Engineer: The target is the septum formation protein Maf from Rhodobacterales, possibly a single domain of it: MLCADTTVALGRRILGKPADEAEARRFLDLLSGRRHRVYTAVAVKTGDTIRERLVESRVRMKPLFPTERDGYLATGDWQGKAGGYSIQGPAGAFIPWISGSYTAIVGLPMAETAQLLQAAGLRIWGAA

The starting binder is a nanobody, numbered sequentially along its chain: EVQLVESGGGLVQPGGSLRLSCAASGGTSSYSETGWFRQAPGKEREFVAAIRWYDGGTAYADSVKGRFTISADNSKNTAYLQMNSLKPEDTAVYYCAKTDGIDVVDWGQGTLVTVSS

The predicted pose of the binder on its target:
């Protein structure tokens, strides 16, 4: 079993998945022109053994002008995304810098996940 | 080389107003925006407001929306930050900046704003 969970943090605030467009707008307004943190937890369970990692990444969002923010919201890409955005979608245009793991920011830290799966006995590379 | 000089800082009581100015002088710089940033003691520098030169578009940090207004006078190469309804938490050194929309290209020296009784 493989599980992952992503949390967007701005200082001490946690920005979850927005309930509606108004909340997504509020999240983008809070993130605009600031750096925030993205924490992604991944766990692999085999039998009674749990292997896990927590990956911290940092993201800088450029200042957002209303046309940029509203244009992004109109795409609908914000739906179901922690913090109200997805770095792999159109919101990538707002993100000039990251520190950490791109795949973790997307939602699954691939380097760490691959190591956990191999430690649990799964072959990732090559044929069965 | 562009030089940026901020002015208009000072001591003001809560609820008061101040107008900051940022005069640009010197050589040519590649930039598309003028912005204001601030740094309170013990805190990281944070974005406050920006204005785009080519269309006059403005952007504001959530904490100052409705209270602060950025504007520019191109004939004077000067940007302004009108700060109304000031709160003690607005106390900071305010920095003018020229940016290319992504990174700050040039910083001013800063002007202190203190909001206290």

Where does it sit?

Analyst: It covers a loop containing the target's Pro63 and Phe65. The binder's Glu33 in CDR1, and Arg52 and Ala59 in CDR2, gather around that phenylalanine. In CDR3, Ile102 rests on target Pro96, and Asp103 forms a salt bridge with target Arg60. From the framework, Phe47 meets target Gly33 and Pro63, while Asp62 and Lys65 reach the target's helical Leu30 and Asp29, respectively. All structures and binding effects here come from computation, not measurement.

Engineer: The binder's Arg52 lies against target Phe65. What does R52Q do?

Analyst: It is computed to be unfavorable. No reliable pose emerges, so the new contacts are unknown. Glutamine is shorter and neutral, so the loss of reach or charge may matter.

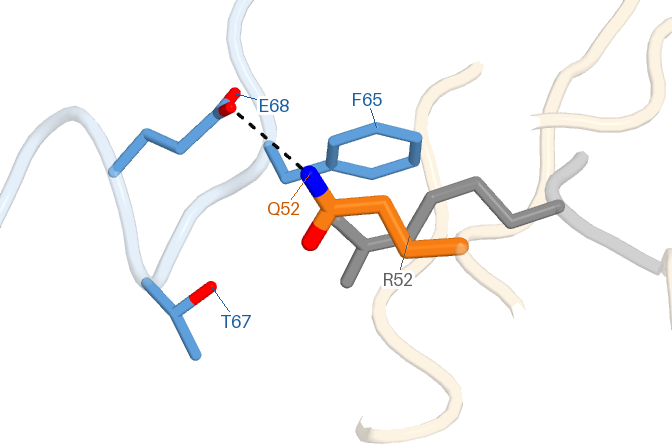
R52Q beside target Phe65, Thr67 and Glu68, with the old side chain gray, the new one orange and target residues blue. Here and below, any dashes link polar atoms that lie close in one sampled model; only those that persist from model to model count as bonds in the text.

Engineer: And R52K, at the same contact with target Phe65?

Analyst: Lysine is expected to reduce affinity, and the binder's placement is uncertain. Positive charge alone seems insufficient. Arginine's flat guanidinium group can stack on an aromatic ring, which may be the difference.

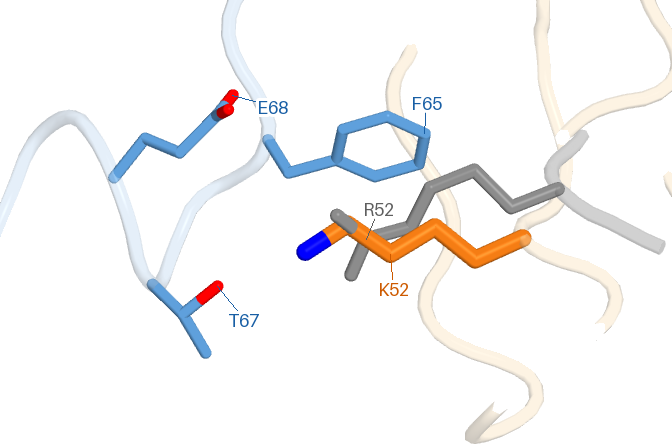
R52K with target Phe65, Thr67 and Glu68.

Engineer: In CDR2, Thr58 grazes target Phe65 and Pro66, and Ala59 sits against Phe65. What about T58W+A59V?

Analyst: The pair is computed to be unfavorable, with no dependable pose. Both edits add bulk and could crowd the target loop, but their effects cannot be separated.

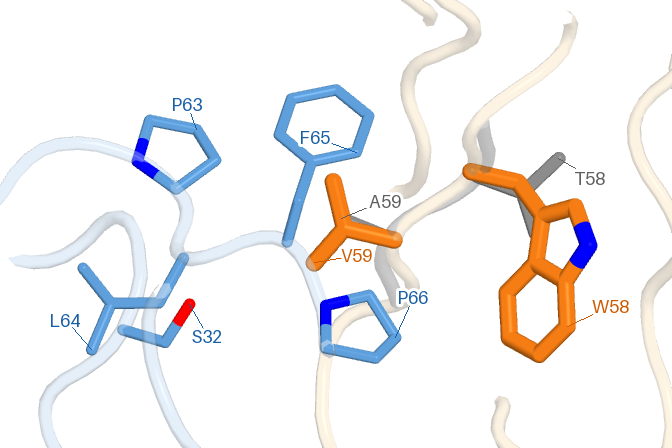
T58W+A59V near target Pro63, Leu64, Phe65 and Pro66.

Engineer: The binder's Ala50, also in CDR2, only brushes target Phe65. How does A50K fare?

Analyst: It is computed to be about neutral, so it is not kept. The lysine lies against target Pro63 and Phe65 and hydrogen-bonds to the Pro63 backbone, and a like-charge approach between binder Asp62 and target Asp29 disappears. However, the new charge sits near target Lys62, and that repulsion may cancel the gains.

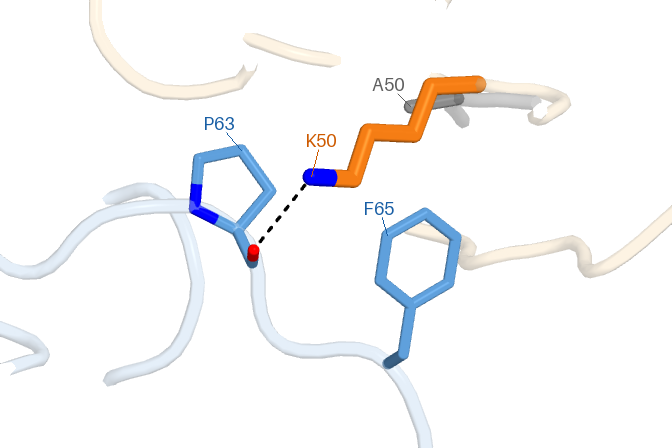
A50K with target Pro63 and Phe65.

Engineer: What if R52V puts a hydrophobic side chain where the arginine meets target Phe65?

Analyst: That is expected to reduce affinity. There is no trustworthy pose to inspect, but a short, branched valine plausibly covers the ring less well.

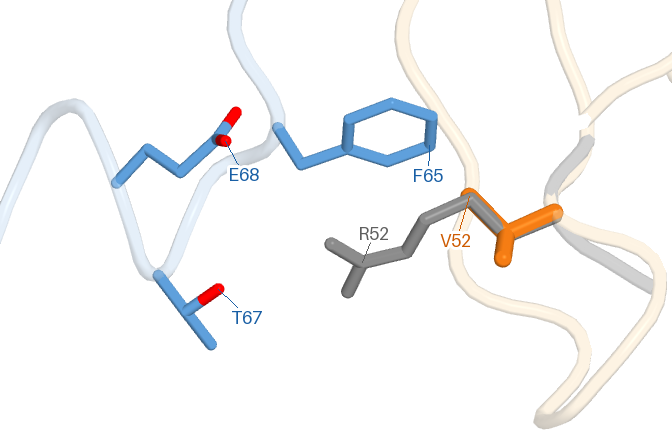
R52V laid onto the earlier design's pose, with target Phe65, Thr67 and Glu68.

Engineer: Tyr31 in CDR1 has no lasting contact with the target. What happens with Y31S?

Analyst: This edit is computed to be favorable, and the variant becomes the baseline. Ser31 makes no persistent contact either, so the contacts do not explain the gain. An indirect effect on the loop's shape is possible.

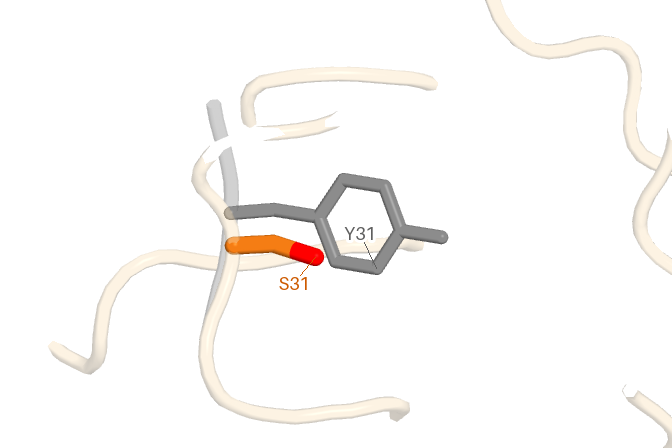
Y31S, with no target residue near enough to draw.

Engineer: In CDR2, Gly57 skims target Phe65, while Ala59 rests on it. What does G57Q+A59F do to this baseline?

Analyst: It is expected to reduce affinity sharply, and no clear pose is found. A phenylalanine may not fit where alanine's methyl group sits, though the glutamine could also contribute.

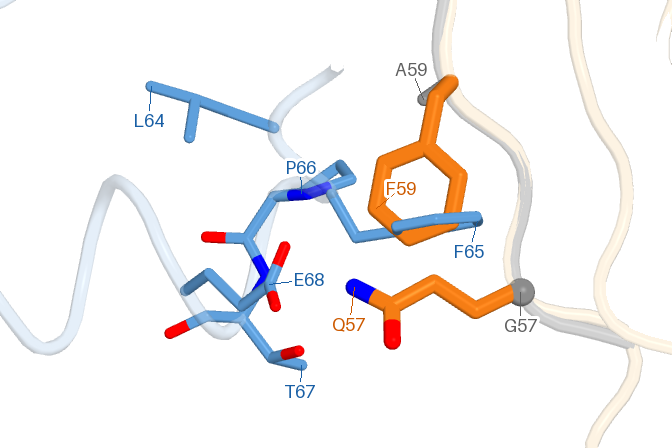
G57Q+A59F laid onto the earlier design's pose, with target Phe65, Pro66 and Thr67.

Engineer: The binder's Ile102 touches target Lys62 and Pro96 and makes a backbone hydrogen bond to Arg60. What about R52V+I102T, which also changes the contact with target Phe65?

Analyst: Together they are computed to be strongly unfavorable, leaving the pose unresolved. R52V was already unfavorable alone. A smaller, more polar threonine may also weaken the packing on target Pro96, but its share is not isolated.

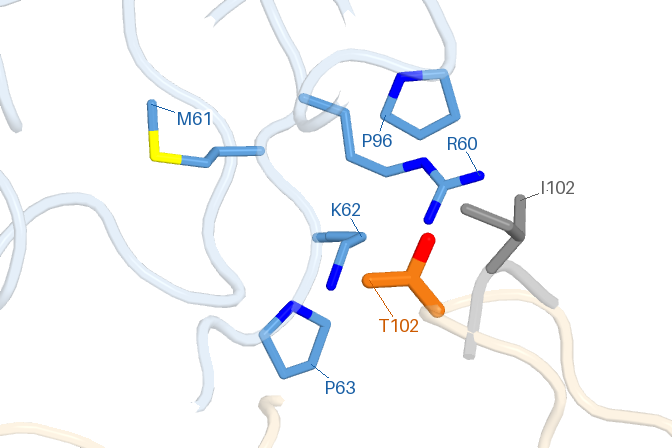
I102T, with the variant laid onto the earlier design's pose, near target Arg60, Lys62 and Pro96.

Engineer: R52H sets a ring in place of the arginine on target Phe65. What is the result?

Analyst: Histidine is expected to reduce affinity greatly. Without a reliable pose, I can only infer that a short, mostly neutral ring is a poor substitute for a long cationic side chain.

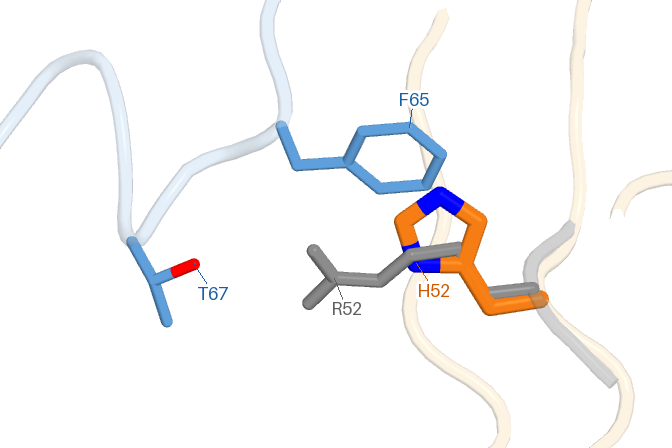
R52H overlaid on the earlier design's pose, with target Phe65 and Thr67.

Engineer: And R52Y+A59S, where both original residues lie against target Phe65?

Analyst: That variant is computed to be highly unfavorable, and its placement is unclear. It gives up arginine's charge and puts a hydroxyl at a nonpolar contact. Either could be responsible.

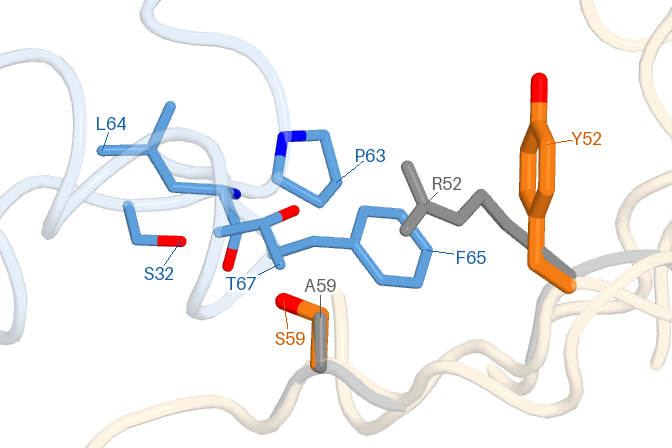
R52Y+A59S overlaid on the earlier design's pose, with target Pro63, Phe65 and Thr67.

Engineer: The binder's Gly57 makes only light contact with target Phe65. What does G57Y do?

Analyst: It is expected to reduce affinity by a wide margin, with no dependable pose. The bulky, rigid ring may be hard to accommodate beside the target loop.

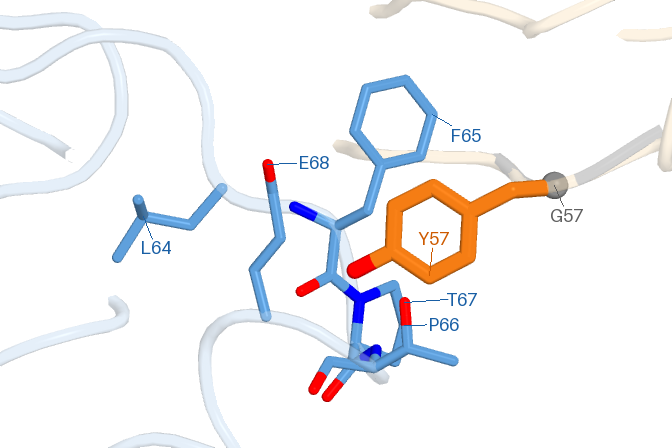
G57Y laid onto the earlier design's pose, with target Phe65, Pro66 and Thr67.

Engineer: How about A59L alone, extending the binder's alanine at target Phe65?

Analyst: Leucine is computed to be strongly unfavorable. The pose is uncertain, but this edit isolates position 59 and suggests a space too tight for much more than a methyl group. That fits the paired variants carrying valine or phenylalanine there.

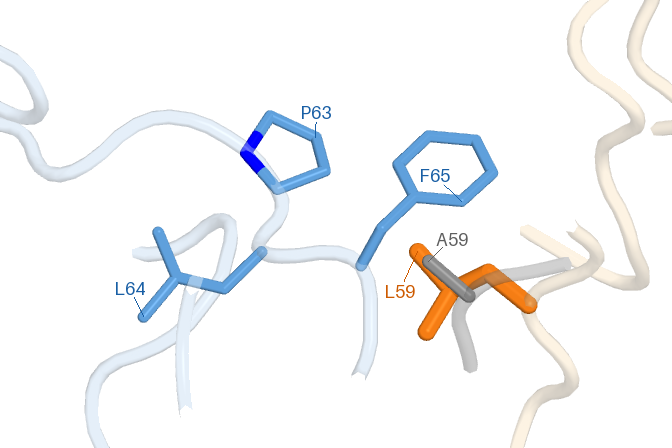
A59L with target Pro63, Leu64 and Phe65.

Engineer: G57E puts an acid where the binder's glycine grazes target Phe65. How does it compare?

Analyst: It is expected to enhance affinity, and it joins Y31S in the baseline. Glu57 lies along target Phe65, Pro66 and Thr67, hydrogen-bonding to both the backbone and side chain of Thr67. The like-charge approach of binder Asp62 to target Asp29 also goes. A flexible side chain ending in a carboxylate probably suits the start of this target helix, where backbone NH groups tend to be free.

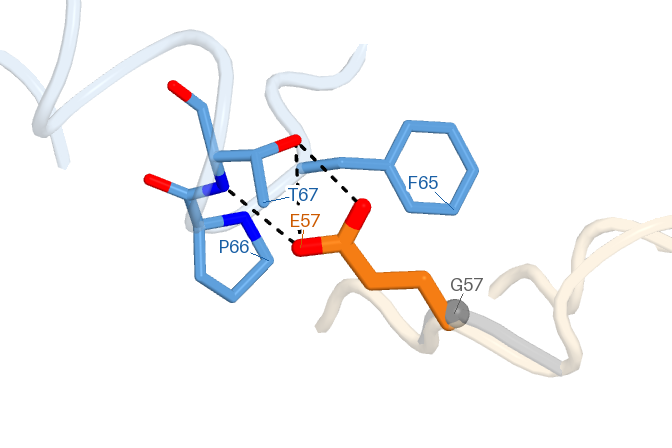
G57E with target Phe65, Pro66 and Thr67.

Engineer: Tyr54 in CDR2 has no stable target contact, and Gly101 in CDR3 just brushes target Lys62. What about Y54R+G101L?

Analyst: The pair is computed to be favorable, and both edits enter the baseline. Leu101 settles against target Pro63 and Phe65, while Arg54 has no lasting contact. Binder Phe47 loses its contact with target Gly33, and binder Asp103 its salt bridge with target Arg60. The new hydrophobic packing may outweigh those losses, though neither edit is tested alone.

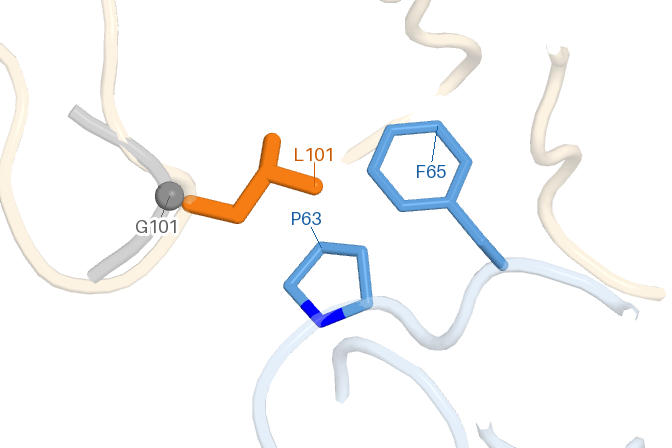
G101L with target Pro63 and Phe65.

Engineer: The binder's Glu57 now hydrogen-bonds to target Thr67, while Thr99 in CDR3 has no regular partner on the target. What does E57S+T99I do?

Analyst: It is expected to reduce affinity substantially. Ser57 merely grazes target Phe65, and Ile99 finds no steady partner. Binder Leu101 leaves target Pro63 and Phe65, and binder Ile102 loses its hydrogen bond to target Arg60. Framework Glu44 and Glu46 gain salt bridges with target Arg35 and Arg34, and Phe47 gains a backbone hydrogen bond with target Gly33. This suggests that the binder shifts, perhaps because serine cannot reach Thr67, although T99I may contribute.

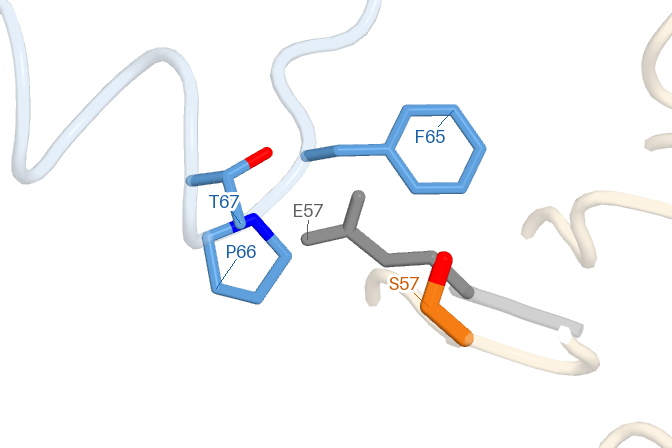
E57S with target Phe65, Pro66 and Thr67.

Engineer: What about I102Y, where the binder's isoleucine touches target Lys62 and Pro96 and its backbone bonds to Arg60?

Analyst: Tyrosine is computed to be very unfavorable. It still touches Lys62 and Pro96, but the backbone hydrogen bond is gone, and neighboring Leu101 comes off target Pro63 and Phe65. New contacts from binder Glu44 to target Arg35 and from binder Ala50 to target Phe65 do not compensate. The larger ring probably displaces CDR3.

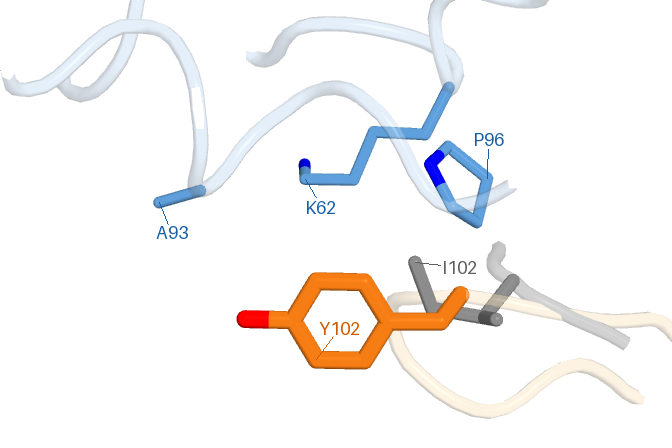
I102Y with target Lys62, Ala93 and Pro96.

Engineer: The binder's Arg52 still rests on target Phe65, and Thr58 skims Phe65 and Pro66. How does R52L+T58I fare?

Analyst: It is expected to reduce affinity markedly. Leu52 keeps the contact with Phe65, and Ile58 touches as lightly as threonine does, so the contacts do not account for the drop. Losing arginine would fit the other variants at position 52, but T58I cannot be excluded.

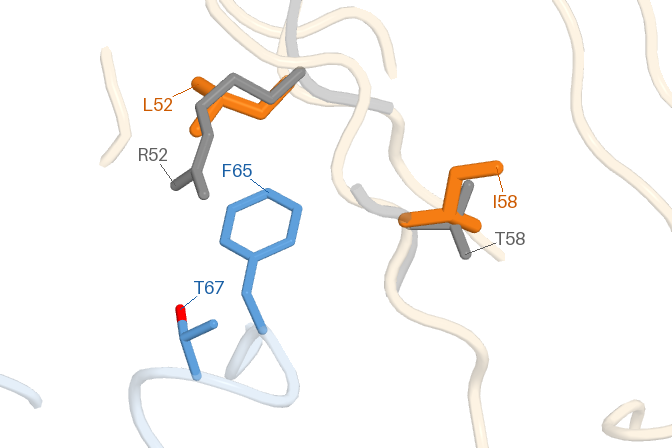
R52L+T58I with target Phe65 and Thr67.

Engineer: The binder's Ala59 meets target Phe65, and Leu101 covers target Pro63 and Phe65. What does A59F+L101V give?

Analyst: This variant is computed to be strongly unfavorable, with no reliable pose. Crowding at position 59 would agree with A59L, and the shorter valine may lose packing, but the two effects are not separated.

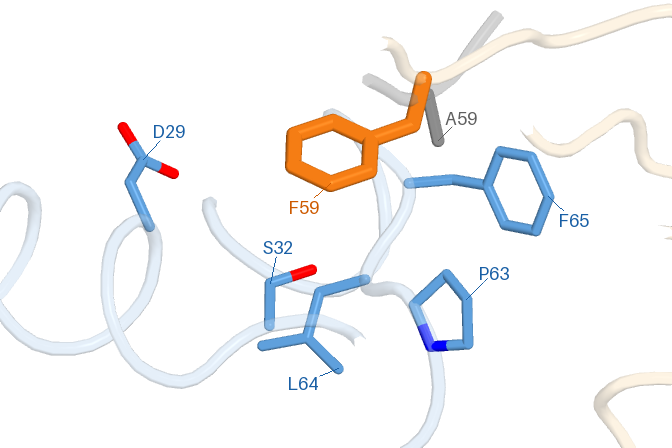
A59F near target Asp29, Ser32, Pro63 and Phe65.

Engineer: Which design is best overall?

Analyst: The one carrying Y31S+Y54R+G57E+G101L: EVQLVESGGGLVQPGGSLRLSCAASGGTSSSSETGWFRQAPGKEREFVAAIRWRDGETAYADSVKGRFTISADNSKNTAYLQMNSLKPEDTAVYYCAKTDLIDVVDWGQGTLVTVSS

Together, these edits are expected to enhance affinity greatly over the start, though the modelled interface is only moderately certain.

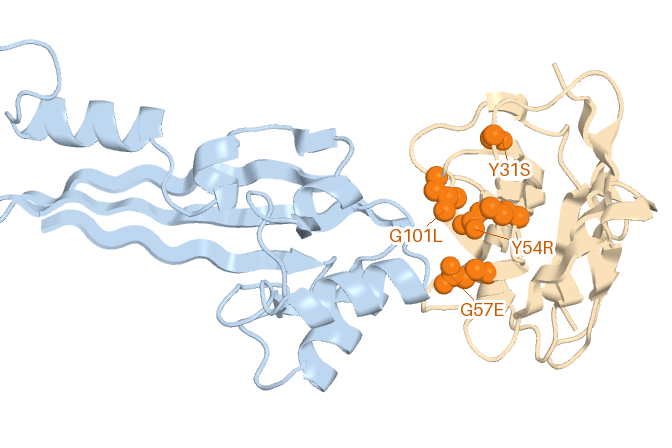
The whole final complex, with the target pale blue, the binder pale orange and side chains that differ from the start as orange spheres.

Engineer: So what does this target want from a binder?

Analyst: The predictions favor surrounding target Phe65 with the binder's Glu33, Arg52, Glu57, Ala59 and Leu101. They prefer arginine at 52, a small alanine at 59, and a glutamate at 57 that hydrogen-bonds to target Thr67. In CDR3, they favor aliphatic side chains: Leu101 on target Pro63 and Phe65, and Ile102 on target Lys62 and Pro96 with its backbone bonded to Arg60. Leu101 shares its credit with Arg54, and Ser31 helps for no visible reason.

The framework supports this patch, with Phe47 on target Pro63 and salt bridges from Asp62 to target Arg26 and from Lys65 to target Asp29, though no variant edits these positions or Glu33.

The predictions argue against replacing the binder's Arg52, enlarging Ala59, or placing tyrosine at 57 or 102. Lysine at 50, close to target Lys62, brings no net gain, and extra framework salt bridges do not appear to make up for lost contacts around target Phe65.